The target is a bacterial glucose-6-phosphate isomerase.

Target sequence: MQIKTVRTKEELASVLLSPEEKGPDFAYWVFSGVSQGGQWENMTVLTPGTYGQEFVKTFGHYHNDPHEETYRVVSGKGILLLQKKHFEEGSWTPNKVDRFIIVSILPGDETLITQEWGHSLSNVGNEPLITLDNWTHGHTPADYEEIEELHGMAFYLVKKDGTADIDPNPNYTDHPTPEFMTAAEFAKITKQSI

Starting nanobody, numbered sequentially like the target: QVQLQESGGGLVQPGGSLRLSCAASGFTVSRYAMGWFRQAPGKEREFVAASNSRLGSTNYADSVKGRFTISTDNAKNTVYLQMNSLNSGDTAVYYCAAGSILIKTLERLAYYDYWGQGTQVTVSS

Predicted starting complex, target first:
């Protein structure tokens, strides 16, 4: 098991709602090689807290590789944000999304993410959020480029009056009405697409 | 600072009705998932009913469907559980709970961060 990624606040700044606001110096760690020939490859540990009003989150990305990815929650409370690619005449249009899905996740929950879904994980609890995934196909800067250019996902997940809420990201031209699903319901959608 | 205070419990005959109240302070009930759970002696705490006004969802345990109704009064910042057609299986301590995250699946205890002290409901012959 080795550290694959360490994301500081500075490294996350380009996708934050309010990068100038106070918050944890370290947003999250990703460890690789976490199981010996088992199902799981990576472990992600997200710090609890906020940057201003926005919950600590992963950078967000799409996979250029067409393989599916399974997520499992080990500990903590999280929200997985998912956005479906929009295509115009066969070309991906990154500043538009066809669907935006919000999945609340607890320990033991599993879900399945396919290539058409950009995704970001937020820690909405008071303890570290710990997840496992089975992704073995690597990431390149291209996997992050569109979300970085748009300064995040189509919505930011914010803490407002003690609870989670969403604010639209103005760098997207359309904001579909968010849908709320369980991990199992989302996995059913993605299983049908493969 | 968040507080939940249940009231309205008591002794009732089989077939009777009670309305439980849960007064909330330190937060606005319309922004939270609000739930009712119960615990009979020697049993684990179990789901009864919940609602999430922001998501438009309402859920009931199978054992109470058609008999119990969860509702809210936003002006009083209060959640109610109307319990009709009570039977001995409904005897328990009833707890109000609030969850501060966006949840659609309302029956899991782990989504609720705040709990009241409970109110006793006894259905006796």
């Amino acid at each position: 098991m080795q550290i694959k990624t360490v994301r500081t606040k500075e490294e996350l700044a380009s996708v934050l709602l309010s990068p100038e606001e106070k918050g944890p110096d370290f947003a999250y760690w990703v460890f690789s090689g976490v199981s010996q020939g088992g199902q799981w490859e990576n472990m992600t540990v997200l710090t609890p807290g906020t940057y201003g009003q926005e919950f600590v989150k992963t950078f967000g990305h799409y996979h250029n590789d067409p393989h599916e990815e399974t997520y499992r929650v080990v500990s903590g409370k999280g929200i997985l944000l998912l956005q479906k690619k929009h295509f115009e005449e066969g070309s991906w249009t990154p500043n538009k999304v066809d669907r935006f899905i919000i999945v609340s996740i607890l320990p033991g929950d599993e879900t399945l993410i396919t290539q058409e879904w950009g995704h970001s994980l937020s820690n909405v609890g008071n303890e570290p959020l710990i997840t496992l995934d089975n992704w073995t196909h690597g990431h390149t800067p291209a996997d992050y480029e569109e979300i970085e250019e748009l300064h995040g996902m189509a919505f930011y997940l914010v803490k407002k009056d003690g609870t989670a809420d969403i604010d639209p990201n103005p760098n997207y031209t359309d904001h579909p009405t968010p849908e709320f699903m369980t991990a199992a319901e989302f996995a059913k959608i993605t299983k049908q697409s493969i | 600072q968040v507080q939940l205070q249940e009231s309205g419990g008591g002794l009732v005959q089989p077939g009777g009705s009670l309305r439980l109240s849960c007064a909330a302070s330190g937060f606005t009930v319309s922004r939270y998932a609000m739930g009712w759970f119960r615990q009979a002696p020697g049993k684990e705490r179990e789901f009864v009913a919940a609602s999430n006004s922001r998501l438009g969802s309402t859920n009931y345990a199978d054992s109470v469907k058609g008999r119990f109704t969860i509702s809210t009064d936003n002006a009083k910042n209060t959640v109610y559980l109307q319990m009709n057609s009570l039977n001995s299986g409904d005897t328990a301590v009833y707890y109000c709970a609030a969850g501060s995250i966006l949840i659609k699946t309302l029956e899991r205890l782990a989504y609720y961060d705040y709990w009241g002290q409970g109110t006793q409901v006894t259905v006796s012959s």

Every structure and binding effect here is computed, not measured.

## Positions 55 and 110

The first candidate carries L55K and A110L. The binder's Leu55, in CDR2, rests against the target's Phe180, while its Ala110, in CDR3, grazes the target's Lys77 and Leu106. Would this variant beat the starting design, our baseline?

Probably not; predicted binding falls far short, and no reliable pose emerges. A charged lysine may suit the aromatic surface poorly, but either mutation could be responsible.

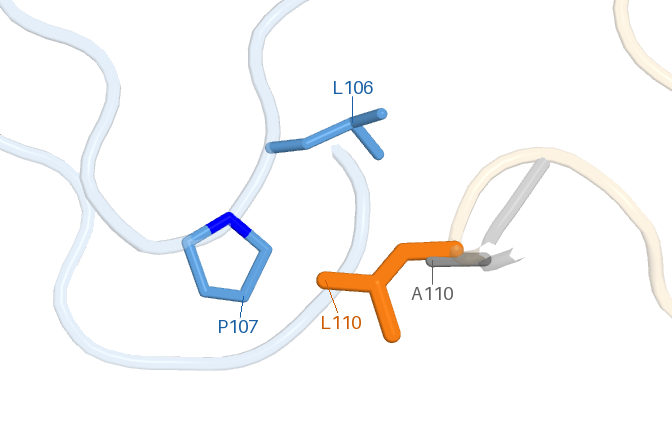
A110L beside the target's Leu106 and Pro107, with the old side chain gray, the new one orange and target residues blue. Each close-up shows one of several predicted models, with close polar atoms joined by dashes; some don't hold up in repeat predictions, and the text doesn't count them.

## Position 53

The binder's Ser53, in CDR2, has no lasting contact with the target. How does S53Q affect binding?

Positively, by prediction, and this becomes the baseline. Gln53 makes no steady contact either, so the contacts leave the gain unexplained.

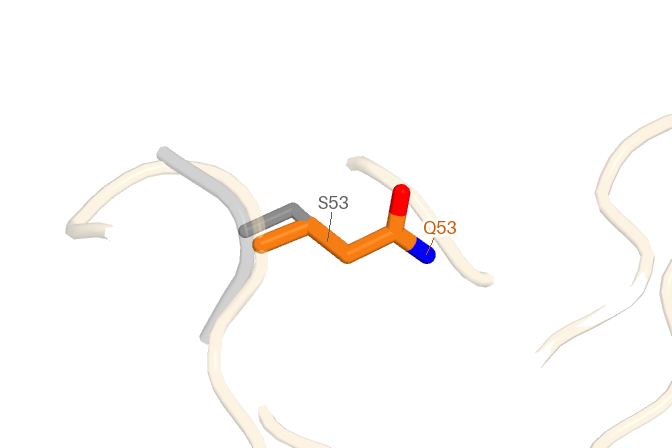
S53Q, with no target residue near enough to draw.

## Positions 31 and 110

Next come R31K and A110F. In CDR1, Arg31 forms salt bridges with the target's Asp161 and Asp165 and hydrogen-bonds to its Lys160 backbone. Ala110 brushes the target's Leu106. Does this pair weaken the hold?

Yes, the predicted hold is greatly reduced, with no dependable pose. Lysine keeps the charge but may not span both aspartates as arginine does; alternatively, phenylalanine may be too bulky.

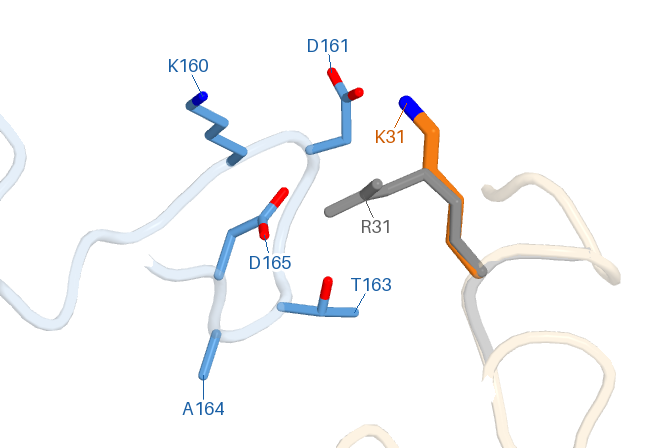
R31K laid onto the earlier pose, near the target's Lys160, Asp161 and Asp165.

## Positions 55, 101 and 111

Consider L55G, I101F and Y111I. Leu55 meets the target's Phe180; in CDR3, Ile101 lies against the target's Ser104 and Leu106, and Tyr111 against that same leucine. Would this candidate outperform the baseline?

Probably not; it is predicted to be far weaker. The pose shifts: Phe101 reaches the target's Asp165 and Phe180, Gly55 hardly touches Phe180, and Ile111 keeps the Leu106 contact while adding a backbone hydrogen bond to the target's Lys77. The binder's Arg31 loses its bridge to the target's Asp161, so the new contacts may cost better ones.

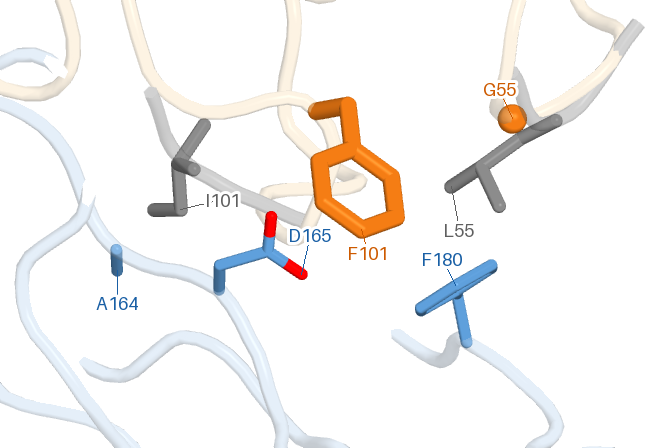
I101F and L55G near the target's Ala164, Asp165 and Phe180, with the old binder laid onto the new pose.

## Positions 103 and 104

In CDR3, Ile103 contacts the target's Ser104 and Thr182, while Lys104 has no steady partner. What do I103T and K104V do to binding?

They improve it in the prediction, and both enter the baseline. Thr103 only skims the target's Ser104, but Val104 settles against the target's Phe180, Met181 and Thr182. A compact hydrophobic side chain plausibly suits that patch better than lysine, though neither mutation is tested alone.

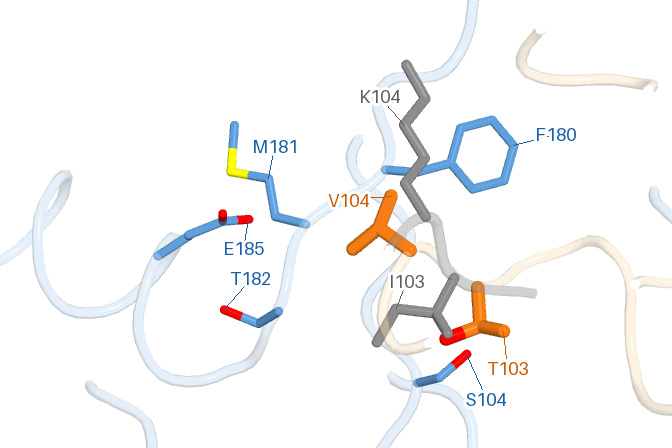
K104V and I103T beside the target's Ser104, Phe180, Met181 and Thr182.

## Positions 55, 103 and 104

Now take L55V with the reversals T103I and V104K. Leu55 and Val104 both touch the target's Phe180, and Thr103 skims its Ser104. Does the grip loosen?

Yes, sharply, according to the prediction. Val55 still meets Phe180 and Ile103 regains its packing, but Lys104 scarcely reaches the patch valine covered. That loss may contribute.

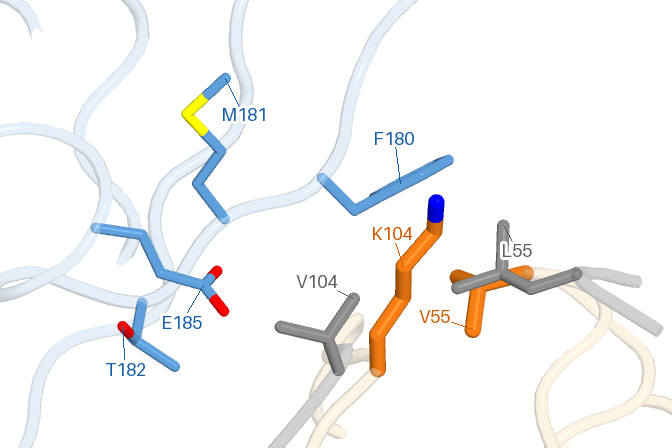
V104K and L55V near the target's Phe180, Met181 and Thr182.

## Positions 108 and 111

This candidate combines R108H and Y111G in CDR3. Arg108 forms a salt bridge with the target's Asp109 and leans on its Leu106. Tyr111 covers the target's Ser104 and Leu106, with a backbone hydrogen bond to its Lys77. Would the variant bind better?

Probably not; it is computed to be far worse and finds no convincing pose. Histidine is shorter and mostly neutral, and glycine has no side chain, so both charge pairing and packing probably suffer.

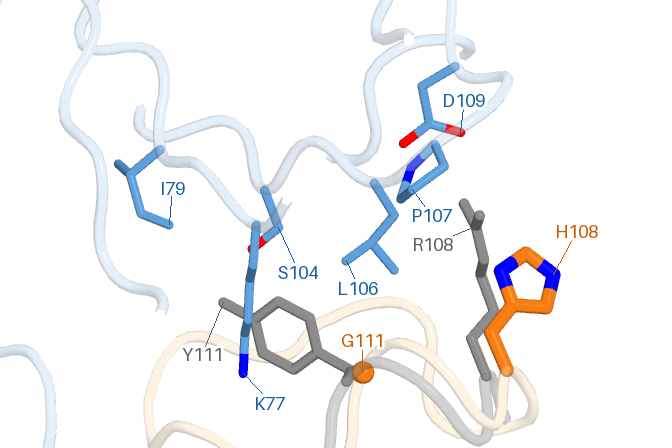
Y111G and R108H near the target's Lys77, Ser104, Leu106 and Asp109.

## Positions 32 and 114

Tyr32, in CDR1, hydrogen-bonds to the target's Asp161 backbone and lies on its Thr163. Tyr114, in CDR3, grazes the target's Gly162. How is binding affected by Y32N and Y114R?

Negatively, the prediction says. Asn32 hardly reaches Thr163, Arg114 still only grazes Gly162, and the binder's Asp113 loses its salt bridge to the target's Lys77. Losing the ring at 32 may matter.

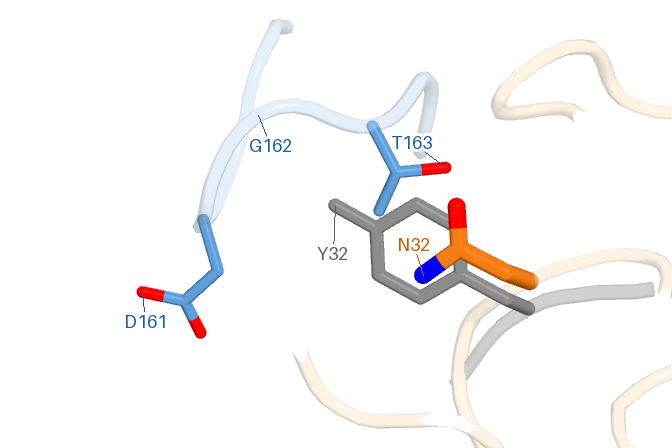
Y32N beside the target's Asp161, Gly162 and Thr163.

## Positions 55, 103 and 109

Here we have L55F, T103I and L109A. Leu55 sits on the target's Phe180, Thr103 brushes its Ser104, and the binder's Leu109 has no regular contact. Is the hold reduced?

Yes, the modelled hold is much weaker. The new residues make much the same contacts, yet the binder's Leu102 and Tyr111 lose backbone hydrogen bonds to the target. CDR3 may have changed shape subtly.

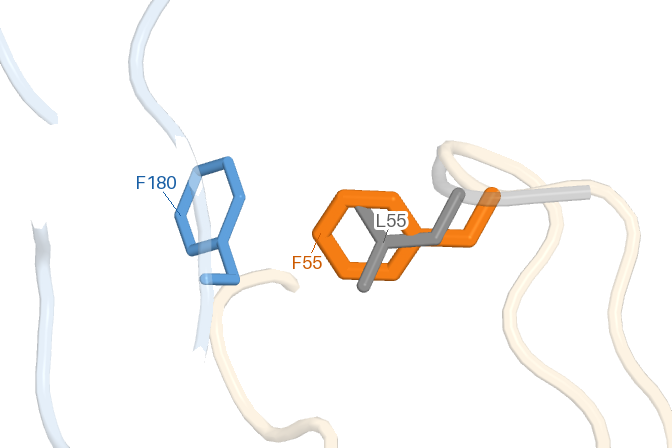
L55F beside the target's Phe180.

## Positions 31, 111 and 112

The mutations are R31L, Y111I and Y112S. Arg31 pairs with the target's Asp161 and Asp165, Tyr111 covers its Ser104 and Leu106, and Tyr112 just reaches its Lys77. Would this candidate overtake the baseline?

Probably not; predicted binding drops steeply, without a trustworthy pose. Leucine cannot form salt bridges, and two aromatic rings also disappear, so several causes are plausible.

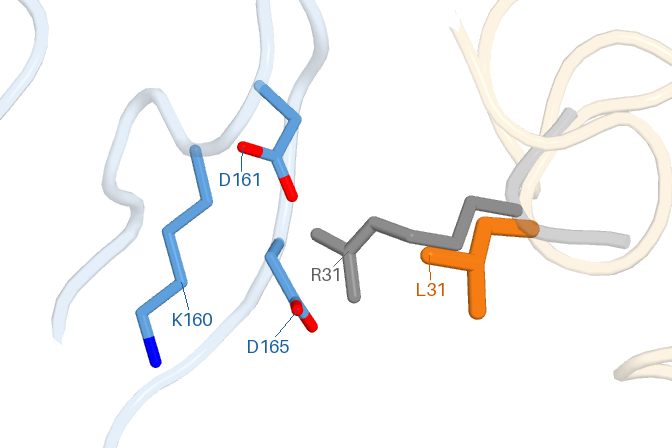
R31L laid onto the earlier pose, near the target's Lys160, Asp161 and Asp165.

## Positions 105, 110 and 111

Within CDR3, Thr105 grazes the target's Thr182, Ala110 contacts its Leu106, and Tyr111 touches its Ser104, Leu106 and Lys77. How does binding respond to T105E, A110G and Y111F?

Favorably, in the model, and all three join the baseline. Phe111 spreads across the target's Ser104, Ile105 and Leu106, and Gly110 now supplies the backbone hydrogen bond to Lys77. Glu105 packs against Thr182, despite the like charge of the target's nearby Asp109. A closer fit may explain the shared gain.

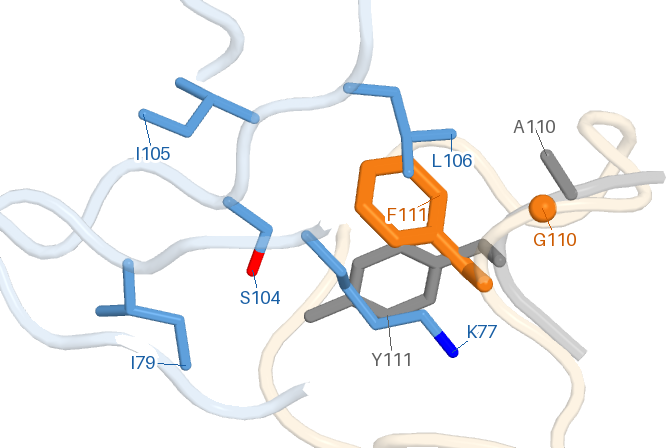
Y111F and A110G beside the target's Lys77, Ser104, Ile105 and Leu106.

## Positions 54, 111 and 113

Now consider R54E, F111I and D113G. Arg54, in CDR2, forms a salt bridge with the target's Asp165, and Asp113 forms one with its Lys77. Phe111 covers the target's Ser104 through Leu106. Do these mutations cost any grip?

Yes, a great deal is predicted to go, and no credible pose remains. Removing both bridges and putting a negative charge near Asp165 probably hurts, as may losing the ring.

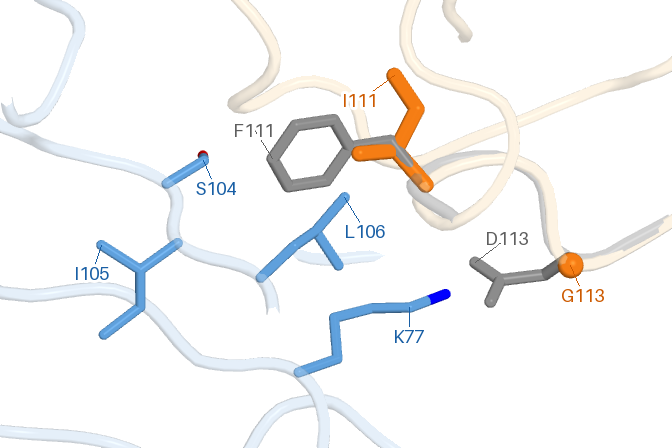
F111I and D113G laid onto the earlier pose, near the target's Lys77, Ser104, Ile105 and Leu106.

## Position 32

Y32F removes the hydroxyl from Tyr32, which bonds to the target's Asp161 backbone and rests on its Thr163. Would this variant beat the baseline?

Probably not; they are predicted to be about even, so tyrosine stays. Phe32 loses that bond but packs against the target's Gly162 and Thr163, and the binder's Tyr114 gains a hydrogen bond to the Gly162 backbone. The ring seems to matter more than the hydroxyl.

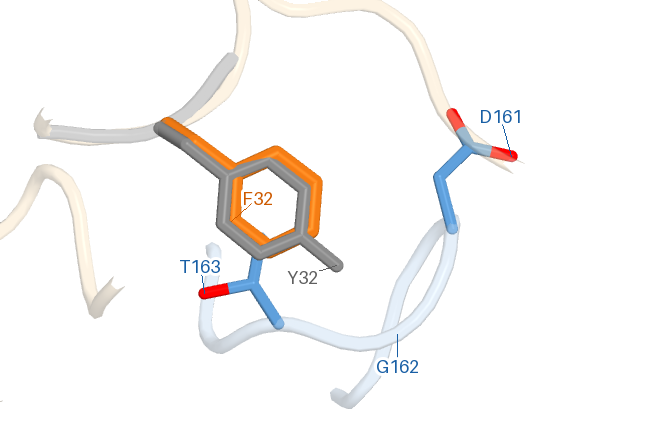
Y32F beside the target's Asp161, Gly162 and Thr163.

## Positions 110 and 113

Gly110 and Asp113 both engage the target's Lys77, by backbone hydrogen bond and salt bridge respectively. What effect do G110L and D113S have?

A negative one on predicted binding. Leu110 keeps the hydrogen bond and touches the target's Leu106, but Ser113 has no steady contact, and the binder's Phe111 loses the target's Ile105. The missing bridge or leucine's bulk could be responsible.

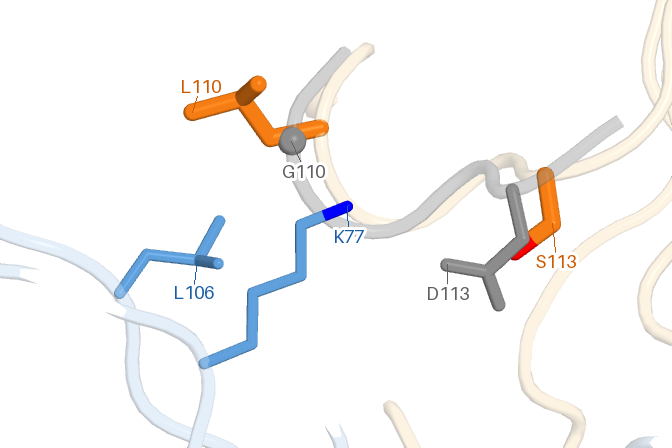
G110L and D113S near the target's Lys77 and Leu106.

## Position 105

The binder's Glu105 lies against the target's Thr182 and close to its negatively charged Asp109. Does E105H weaken the hold?

Yes, the computed hold is reduced. His105 keeps the Thr182 contact and removes the like-charge pairing, so the contacts do not explain the loss. Relieving an apparent repulsion need not help.

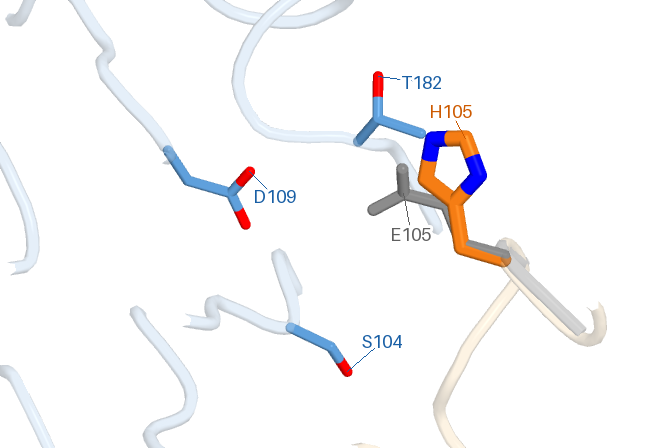
E105H near the target's Ser104, Asp109 and Thr182.

## Position 102

Leu102, in CDR3, nestles among the target's Ile79, Ala164, Asp165 and Phe180, with a backbone hydrogen bond to its Ser104. Would L102T improve on the baseline?

Probably not; predicted binding is weaker. Thr102 still touches Ile79 and Phe180 and hydrogen-bonds to Ser104, but loses Ala164 and Asp165. Smaller and more polar, it probably underfills this largely hydrophobic site.

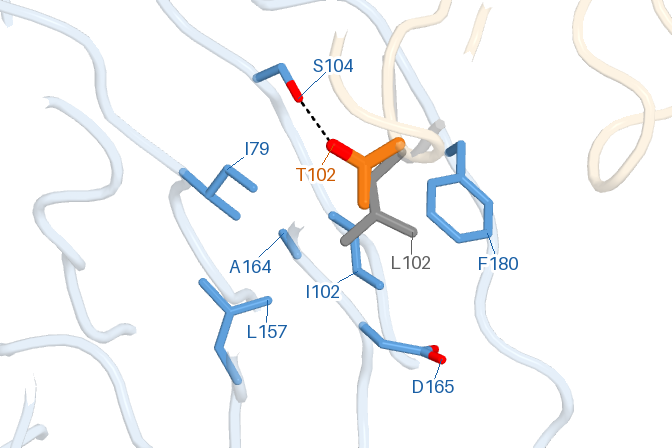
L102T among the target's Ile79, Ser104, Ala164, Asp165 and Phe180.

## What the target asks of a binder

The best design carries S53Q, I103T, K104V, T105E, A110G and Y111F. It is predicted to bind far better than the start, with a confidently modelled interface.

Final sequence: QVQLQESGGGLVQPGGSLRLSCAASGFTVSRYAMGWFRQAPGKEREFVAASNQRLGSTNYADSVKGRFTISTDNAKNTVYLQMNSLNSGDTAVYYCAAGSILTVELERLGFYDYWGQGTQVTVSS

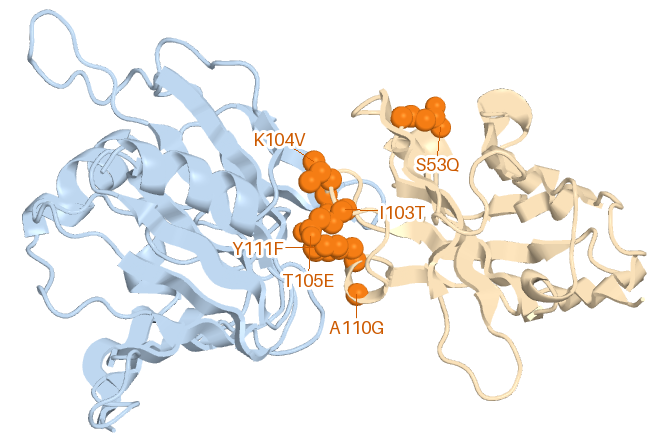
The final complex, with the target pale blue, the binder pale orange and side chains that differ from the start as orange spheres.

The predictions favor hydrophobic side chains around the target's Phe180, supplied by the binder's Leu55, Leu102 and Val104. They favor aromatic rings at binder position 111, over the target's Ser104 through Leu106, and at 32, against its Thr163. Complementary charges complete the interface: the binder's Arg31 and Arg54 face the target's Asp161 and Asp165 patch, its Arg108 faces the target's Asp109, and its Asp113 faces the target's Lys77.

They also favor keeping the binder's Gln53 and Glu105, for reasons the contacts do not reveal, along with Thr103 and Gly110. They argue against shrinking Leu102, dropping the rings or breaking the salt bridges, although the last two warnings, like the preference for Leu55, rest on candidates with several mutations.